The target is the putative catalytic core domain-containing NTP pyrophosphohydrolase MazG from Actinomycetes.

Target sequence: MTSTPAEDSALWATARRSAAALDAANGTGPHETALRLIKLSEEVGEVHQAYIGMTGQNPRKGVTHDRSDVAAELCDVIITAATALHLFTDDPAGALEEHARRVGRRVTEWAPRSQSGA

Starting minibinder sequence: PTEEEKKKNLADALEHLRLYGEFTEATLKYFAEKAAGDPNANKEYAKFLEGQKEKVEKLLKKASKEDKRLRGHIKSIIKQLEKNIDLIQ

Co-folded model of the target and the binder:
Amino acid sequence: MTSTPAEDSALWATARRSAAALDAANGTGPHETALRLIKLSEEVGEVHQAYIGMTGQNPRKGVTHDRSDVAAELCDVIITAATALHLFTDDPAGALEEHARRVGRRVTEWAPRSQSGA
Amino acid sequence: PTEEEKKKNLADALEHLRLYGEFTEATLKYFAEKAAGDPNANKEYAKFLEGQKEKVEKLLKKASKEDKRLRGHIKSIIKQLEKNIDLIQ
Repeated sequence: MTSTPAEDSALWATARRSAAALDAANGTGPHETALRLIKLSEEVGEVHQAYIGMTGQNPRKGVTHDRSDVAAELCDVIITAATALHLFTDDPAGALEEHARRVGRRVTEWAPRSQSGA
Repeated sequence: PTEEEKKKNLADALEHLRLYGEFTEATLKYFAEKAAGDPNANKEYAKFLEGQKEKVEKLLKKASKEDKRLRGHIKSIIKQLEKNIDLIQ
């Protein structure tokens, strides 16, 4: 079992600590589940808001956000989703890994020549 | 909280989640209209955002004062709606 570099460890360590703290404070019932899913909606809203801010739609304010703001909000979506995933599986990191492998096989099936290696 | 209070708190949280769904759908429509060059996109989106803010404010008035976490989330969507109005005036 070779661990992934510290970056993967940081994601799941943070998500696990966040989920555990929320579980201890609030339980894991239907209301708490709804709130964690609401949080995910909030983070997606922040992504959309940052993107609108890149487009300069308010002439008085101009461009108020950049690529790094959108990237930061996408990272928050990922962390929030990883945290919420703890409510639905006993092995969140394994579930995501298995799902990612399935998605990766589908991409290879319709785009097999993009990275021909040996 | 009593069982009846728990049921109401859950129902209010699910309604909030549903209102978020409406907001997301309208935002995606706005992106599509801007991409198509629709000159009315900002005006129609702002009109939606103001109406949605009224719905969410009604939910805030209805939500239990003891459900501080849900109330915090409801206030968050109000702030997001207000900021989006400001970004597209």

All structures and binding effects described here were predicted by computation rather than measured.

## Mutant 1: S76A

The edit S76A, in binder helix 3, left predicted affinity about the same. Serine only grazed target E42, as did alanine, so the hydroxyl group apparently contributed little. The starting design remained the best so far.

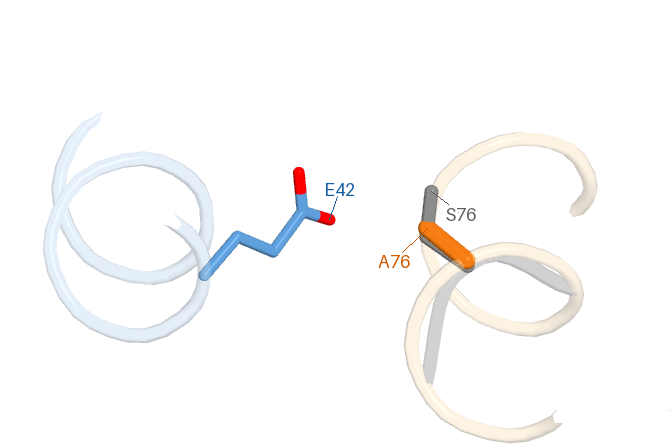
S76A beside target E42, with the old side chain in gray, the new one in orange and the target residue in blue. In every panel, a dashed line is a polar contact in that particular model; a bond that most other predictions lack is treated as absent in the text.

## Mutant 2: L10F/F31S

With L10F/F31S in helix 1, the binder underperformed the starting design in silico, and neither edit was kept. Phenylalanine at position 10 rested against target P30, as leucine had. Binder F31 had lain against target H48, Y51 and I52, whereas serine made no lasting contact. Losing that broad aromatic surface was a plausible cause, although L10F may have shared the cost.

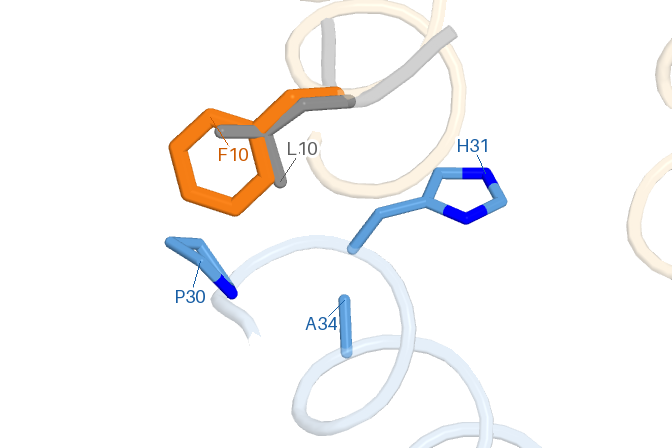
L10F with target P30, H31 and A34.

## Mutant 3: D86G/L87S

The pair D86G/L87S, near the end of helix 3, lowered predicted affinity and was discarded. Both positions kept their backbone hydrogen bonds to target N58. However, glycine gave up the salt bridge to target K61, serine lost leucine's packing against target Q49 and I52, and binder N84 no longer hydrogen-bonded to Q49. Backbone bonds alone seemed unable to make up for these side chains.

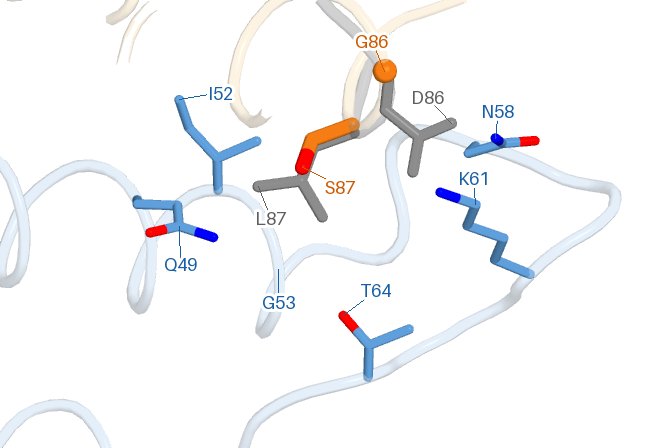
D86G/L87S with target residues including Q49, I52, N58 and K61.

## Mutant 4: L10M

Predicted affinity fell with L10M in helix 1. Methionine kept the contact with target P30 and also reached A34, but binder L17 lost touch with target L37. The longer, more flexible side chain may have disturbed neighboring packing, so reaching further did not amount to a better fit. Leucine stayed.

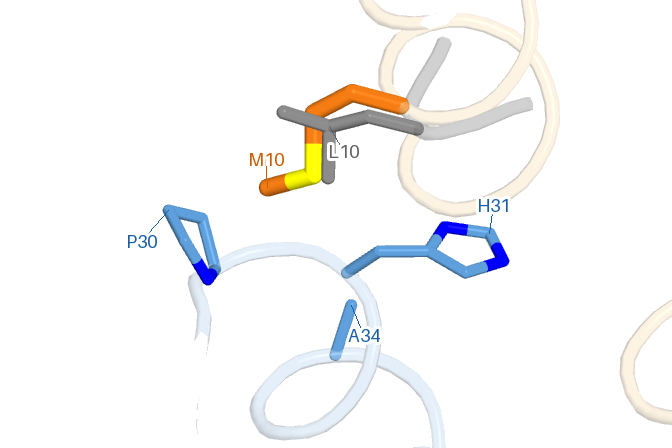
L10M with target P30, H31 and A34.

## Mutant 5: Y20Q

The helix 1 edit Y20Q outperformed the starting design in silico. Tyrosine had lain against target I38, S41 and E42. Glutamine still met I38 and S41 and added a hydrogen bond to the I38 backbone. Target E42 now packed against binder I77 instead of H73, while binder Y30 lost its hydrogen bond to target Q57.

A slimmer side chain that could donate a hydrogen bond to the backbone probably suited this stretch of target helix better than a bulky ring. This mutant became the best design so far.

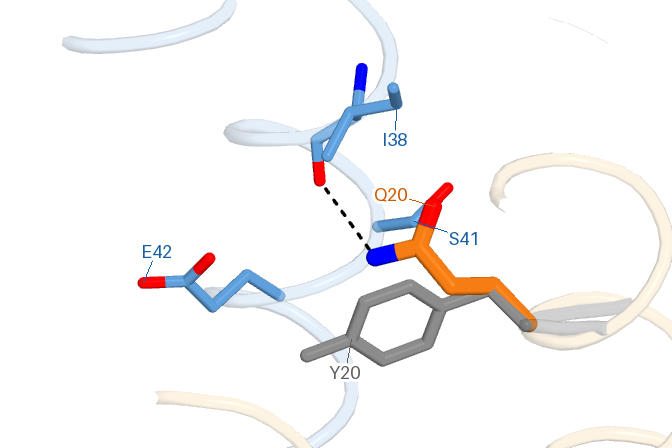
Y20Q with target I38, S41 and E42.

## Mutant 6: L17A

Made in helix 1 of the Y20Q design, L17A reduced predicted affinity. Leucine had spanned target L37 and I38, but alanine reached only I38, and binder Q20 also lost its packing against that residue. A methyl group was probably too small to cover this hydrophobic patch, and the edit was dropped.

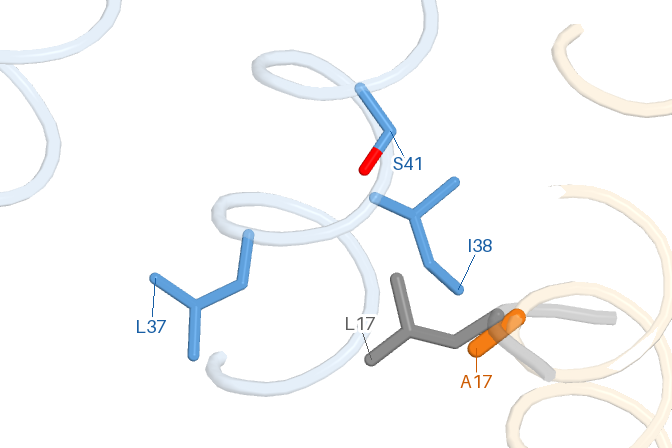
L17A with target L37, I38 and S41.

## Mutant 7: K83L

K83L, in helix 3, performed on a par with the best design so far in silico and was not adopted. Leucine leaned on target Q49 just as lysine had. Lysine has a hydrocarbon stem beneath its charged tip, and the result suggested that the charge was dispensable for this contact.

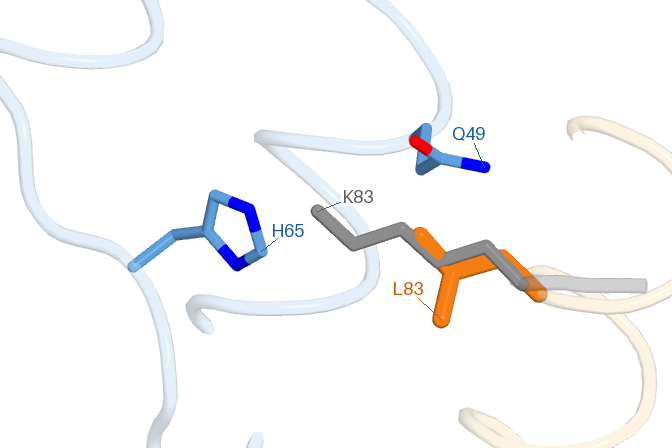
K83L with target Q49 and H65.

## Mutant 8: F31Y

Adding a hydroxyl group through F31Y, in helix 1, made predicted affinity fall. Tyrosine remained against target H48 and Y51 and formed a hydrogen bond to H48, but lost the contact with I52. A polar group must shed water to form such a bond, so the gain may have been too small to repay the lost hydrophobic packing. Phenylalanine was retained.

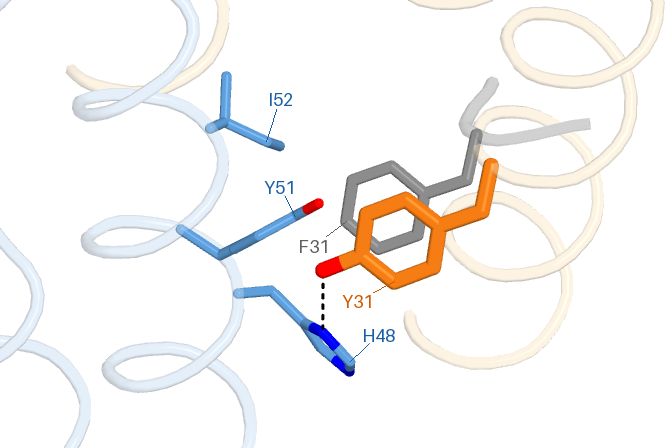
F31Y with target H48, Y51 and I52.

## Mutant 9: G51K

In binder helix 2, G51K made no appreciable difference to predicted affinity. Neither glycine nor lysine held a steady contact with the target, which probably explained why so large a change in size and charge was tolerated. It was not carried forward.

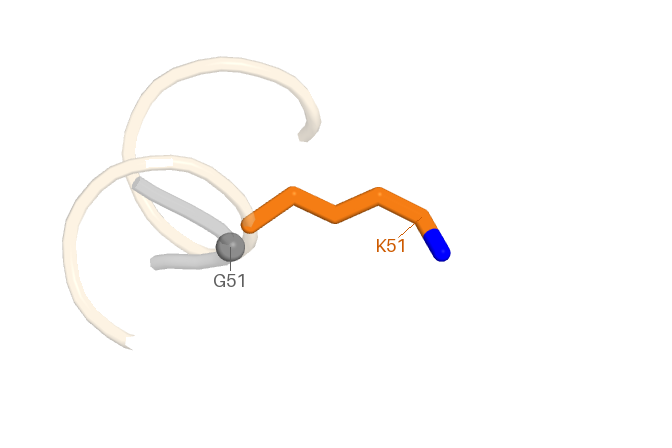
G51K, with no target residue near enough to be drawn.

## Mutant 10: I88L

The I88L mutant, altered at the end of helix 3, underperformed the best design so far in silico. Isoleucine had nestled against target Q57, whereas leucine merely brushed N58, and binder L87 lost its contact with target Q49. Gains elsewhere, including a restored hydrogen bond from binder Y30 to target Q57, did not compensate. Because the two side chains are isomers, the position of the branch appeared to matter. Isoleucine stayed.

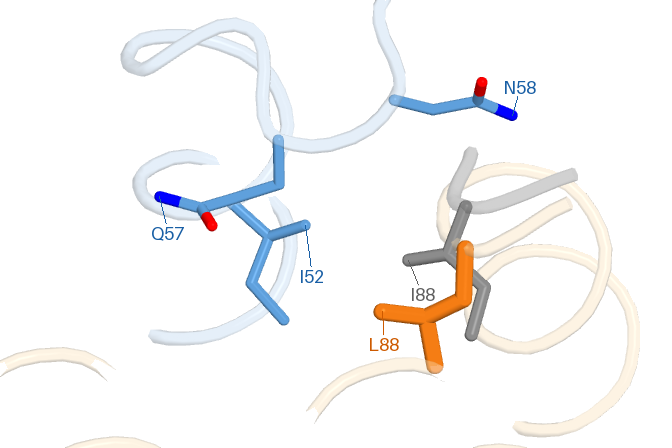
I88L with target I52, Q57 and N58.

## Mutant 11: H16L/L81I

Predicted affinity rose with H16L/L81I. In helix 1, leucine took over histidine's contact with target I38. Position 81, in helix 3, had no steady target contact before or after, while binder H73 regained its packing against target E42.

Leucine may have been a better hydrophobic partner for I38, or isoleucine may have adjusted how helix 3 sat within the binder. Neither edit was tested alone, so the credit belonged to the pair. Both joined Y20Q in the best design so far.

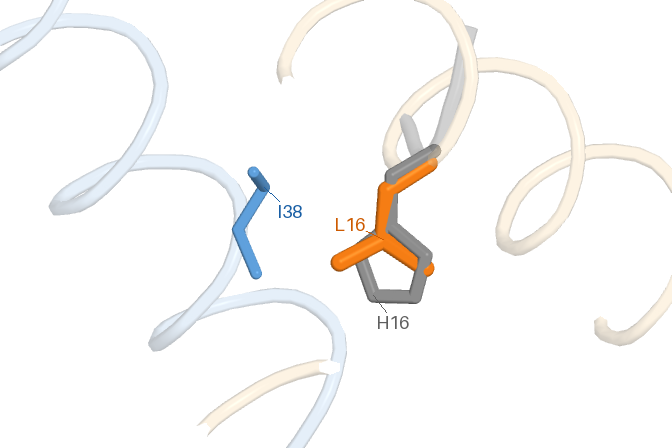
H16L beside target I38.

## Mutant 12: S76K

S76K, in helix 3, left predicted affinity level with that of the new best design so far. Lysine settled against target E42, which serine had scarcely reached, but no salt bridge appeared. Bringing opposite charges near one another gave no evident advantage here, and the edit was set aside.

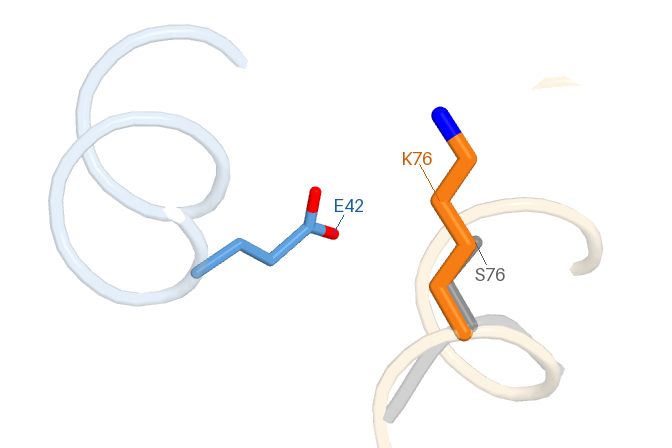
S76K beside target E42.

## Mutant 13: Y45L/R69N

The combination Y45L/R69N underperformed in silico and was rejected. In helix 3, arginine had formed a salt bridge with target E32 and lain along N26 and L35. Asparagine kept a hydrogen bond to N26 and the L35 contact, but lost the salt bridge and the packing against N26. In helix 2, Y45L removed only a glancing contact with target I52. The interface changes pointed toward R69N, although an effect of Y45L on the binder's fold could not be excluded.

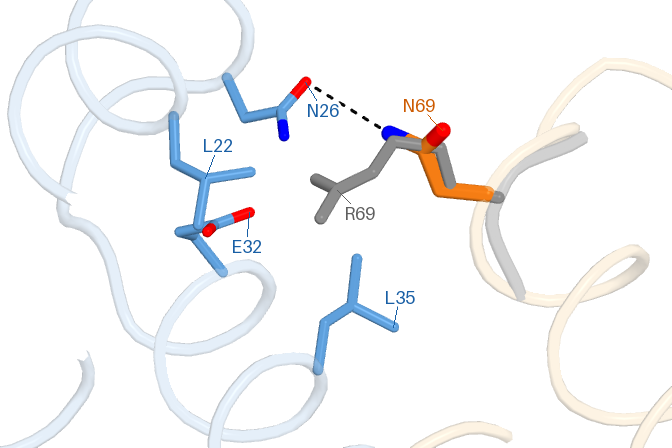
R69N with target L22, N26, E32 and L35.

## Mutant 14: E44K

Reversing a charge in binder helix 2 with E44K left predicted affinity essentially unchanged. Neither side chain engaged the target steadily, so the charge at this position seemed unimportant to the interface. The edit was not kept.

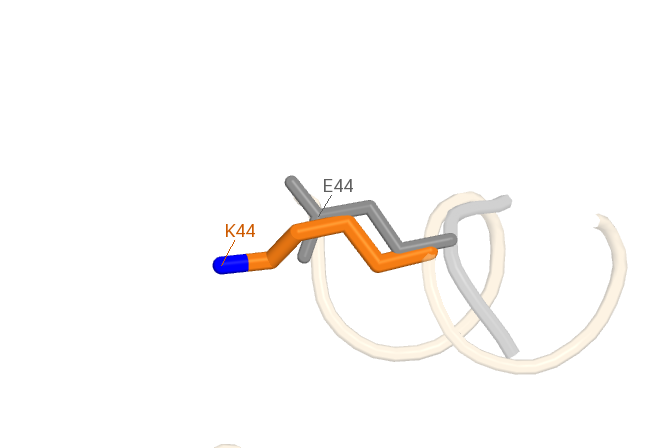
E44K, with no target residue close enough to be shown.

## Mutant 15: D67R/K83I

With D67R/K83I, predicted affinity fell sharply. Binder D67, in the loop before helix 3, had hydrogen-bonded to target H31, which arginine hardly touched. Isoleucine at position 83 preserved the contact with target Q49. Further away, binder Q20 lost its hydrogen bond and packing with target I38 and bonded to S41 instead. Binder R69 lost its hydrogen bond to target N26, while binder N9 and L70 picked up contacts with target H31.

These scattered changes suggested a shift in how the binder sat. The earlier tolerance of K83L made D67R the likelier cause, but isoleucine favors helices less than leucine does and was not tested alone. Both edits were discarded.

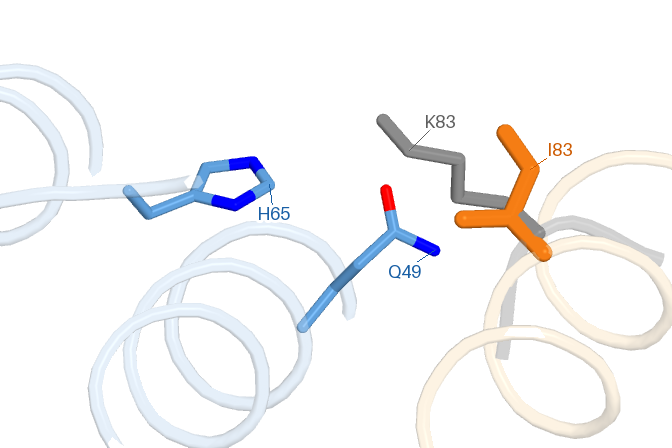
K83I with target Q49 and H65.

## Mutant 16: S76K/K83E

The helix 3 pair S76K/K83E roughly matched the best design so far in silico and was not adopted. Binder K76 again rested against target E42, and E83 replaced lysine's packing against target Q49 with a hydrogen bond. Together with the single edits at these positions, this suggested that both could accept varied chemistry without benefiting from it.

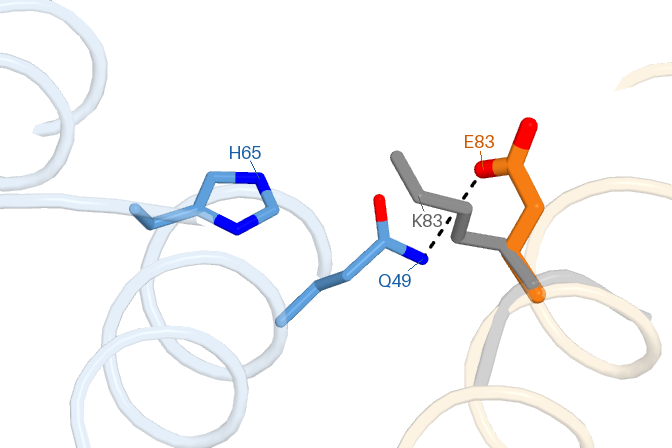
K83E with target Q49 and H65.

## Mutant 17: Q20Y/E44K

Q20Y/E44K, which restored the original tyrosine in helix 1 and reversed a charge in helix 2, lowered predicted affinity. Tyrosine contacted target I38, S41 and E42 but lacked glutamine's hydrogen bond to the I38 backbone, and binder I77 lost contact with E42. Binder position 44 remained out of steady contact. Since E44K alone had been neutral, Q20Y was the probable cause. Neither edit was retained.

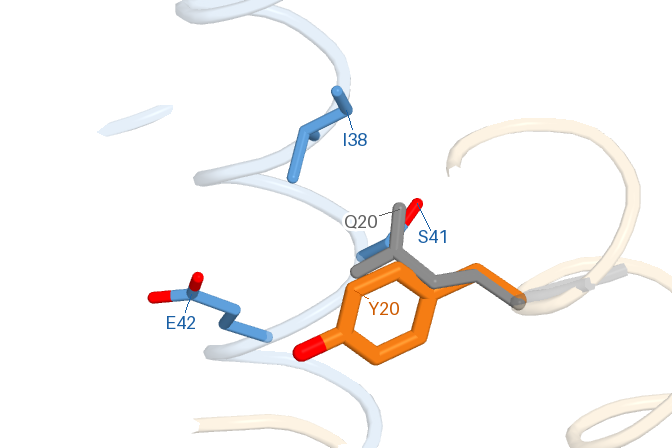
Q20Y in the double mutant, with target I38, S41 and E42.

## Mutant 18: Q20Y

On its own, Q20Y also underperformed the best design so far in silico. The hydrogen bond to the target I38 backbone disappeared again, as did the contact between binder I77 and target E42. This isolated the effect of position 20 and showed that the predicted preference for glutamine persisted alongside H16L/L81I. Glutamine stayed.

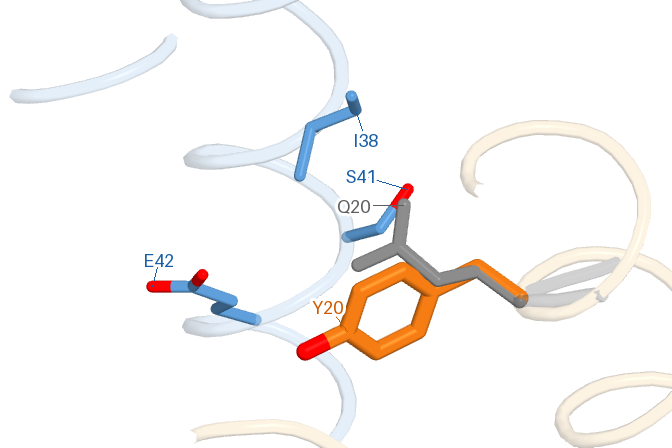
Q20Y alone, with target I38, S41 and E42.

## The final design and what the target favors

The best design overall was mutant 11, which carried H16L/Y20Q/L81I. It outperformed the starting design in silico by a wide margin, and its interface was predicted with confidence.

Final sequence: PTEEEKKKNLADALELLRLQGEFTEATLKYFAEKAAGDPNANKEYAKFLEGQKEKVEKLLKKASKEDKRLRGHIKSIIKQIEKNIDLIQ

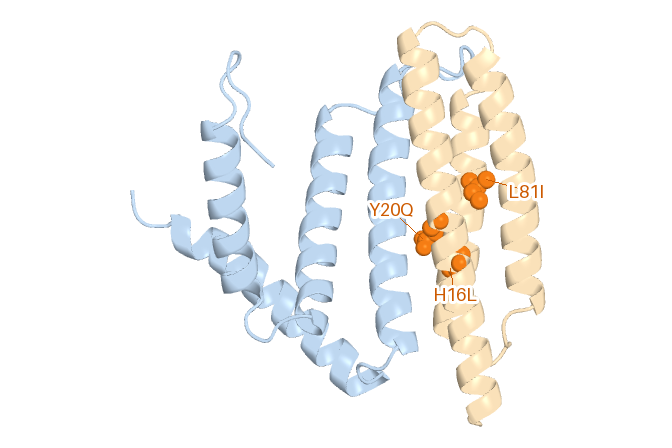
The final complex, with the target in pale blue, the binder in pale orange and the side chains that differ from the start as orange spheres.

The predictions favored a binder that covered the target's hydrophobic patches with helices 1 and 3. In helix 1, this meant leucine at position 10 against target P30, leucine at 17 across target L37 and I38, and phenylalanine at 31 against target H48, Y51 and I52. Position 20 did better with glutamine, bonded to the target I38 backbone, than with tyrosine. Leucine at 16 and isoleucine at 81 were favored as a pair, and isoleucine at 88 was preferred to leucine beside target Q57.

Evidence from paired edits, and therefore less certain, supported keeping binder D67 at target H31, binder L87 against target Q49 and I52, and the salt bridges from binder R69 and D86 to target E32 and K61, respectively. Binder H73, Q80 and N84 supplied hydrogen bonds along target E42, E46 and Q49 but were never varied. Binder positions 44, 51, 76 and 83 accepted substitutions with no predicted gain.

The predictions argued against shrinking the hydrophobic side chains at the interface, removing its salt bridges or placing arginine at binder position 67. Even conservative replacements were disfavored when a new contact came at the expense of existing hydrophobic packing.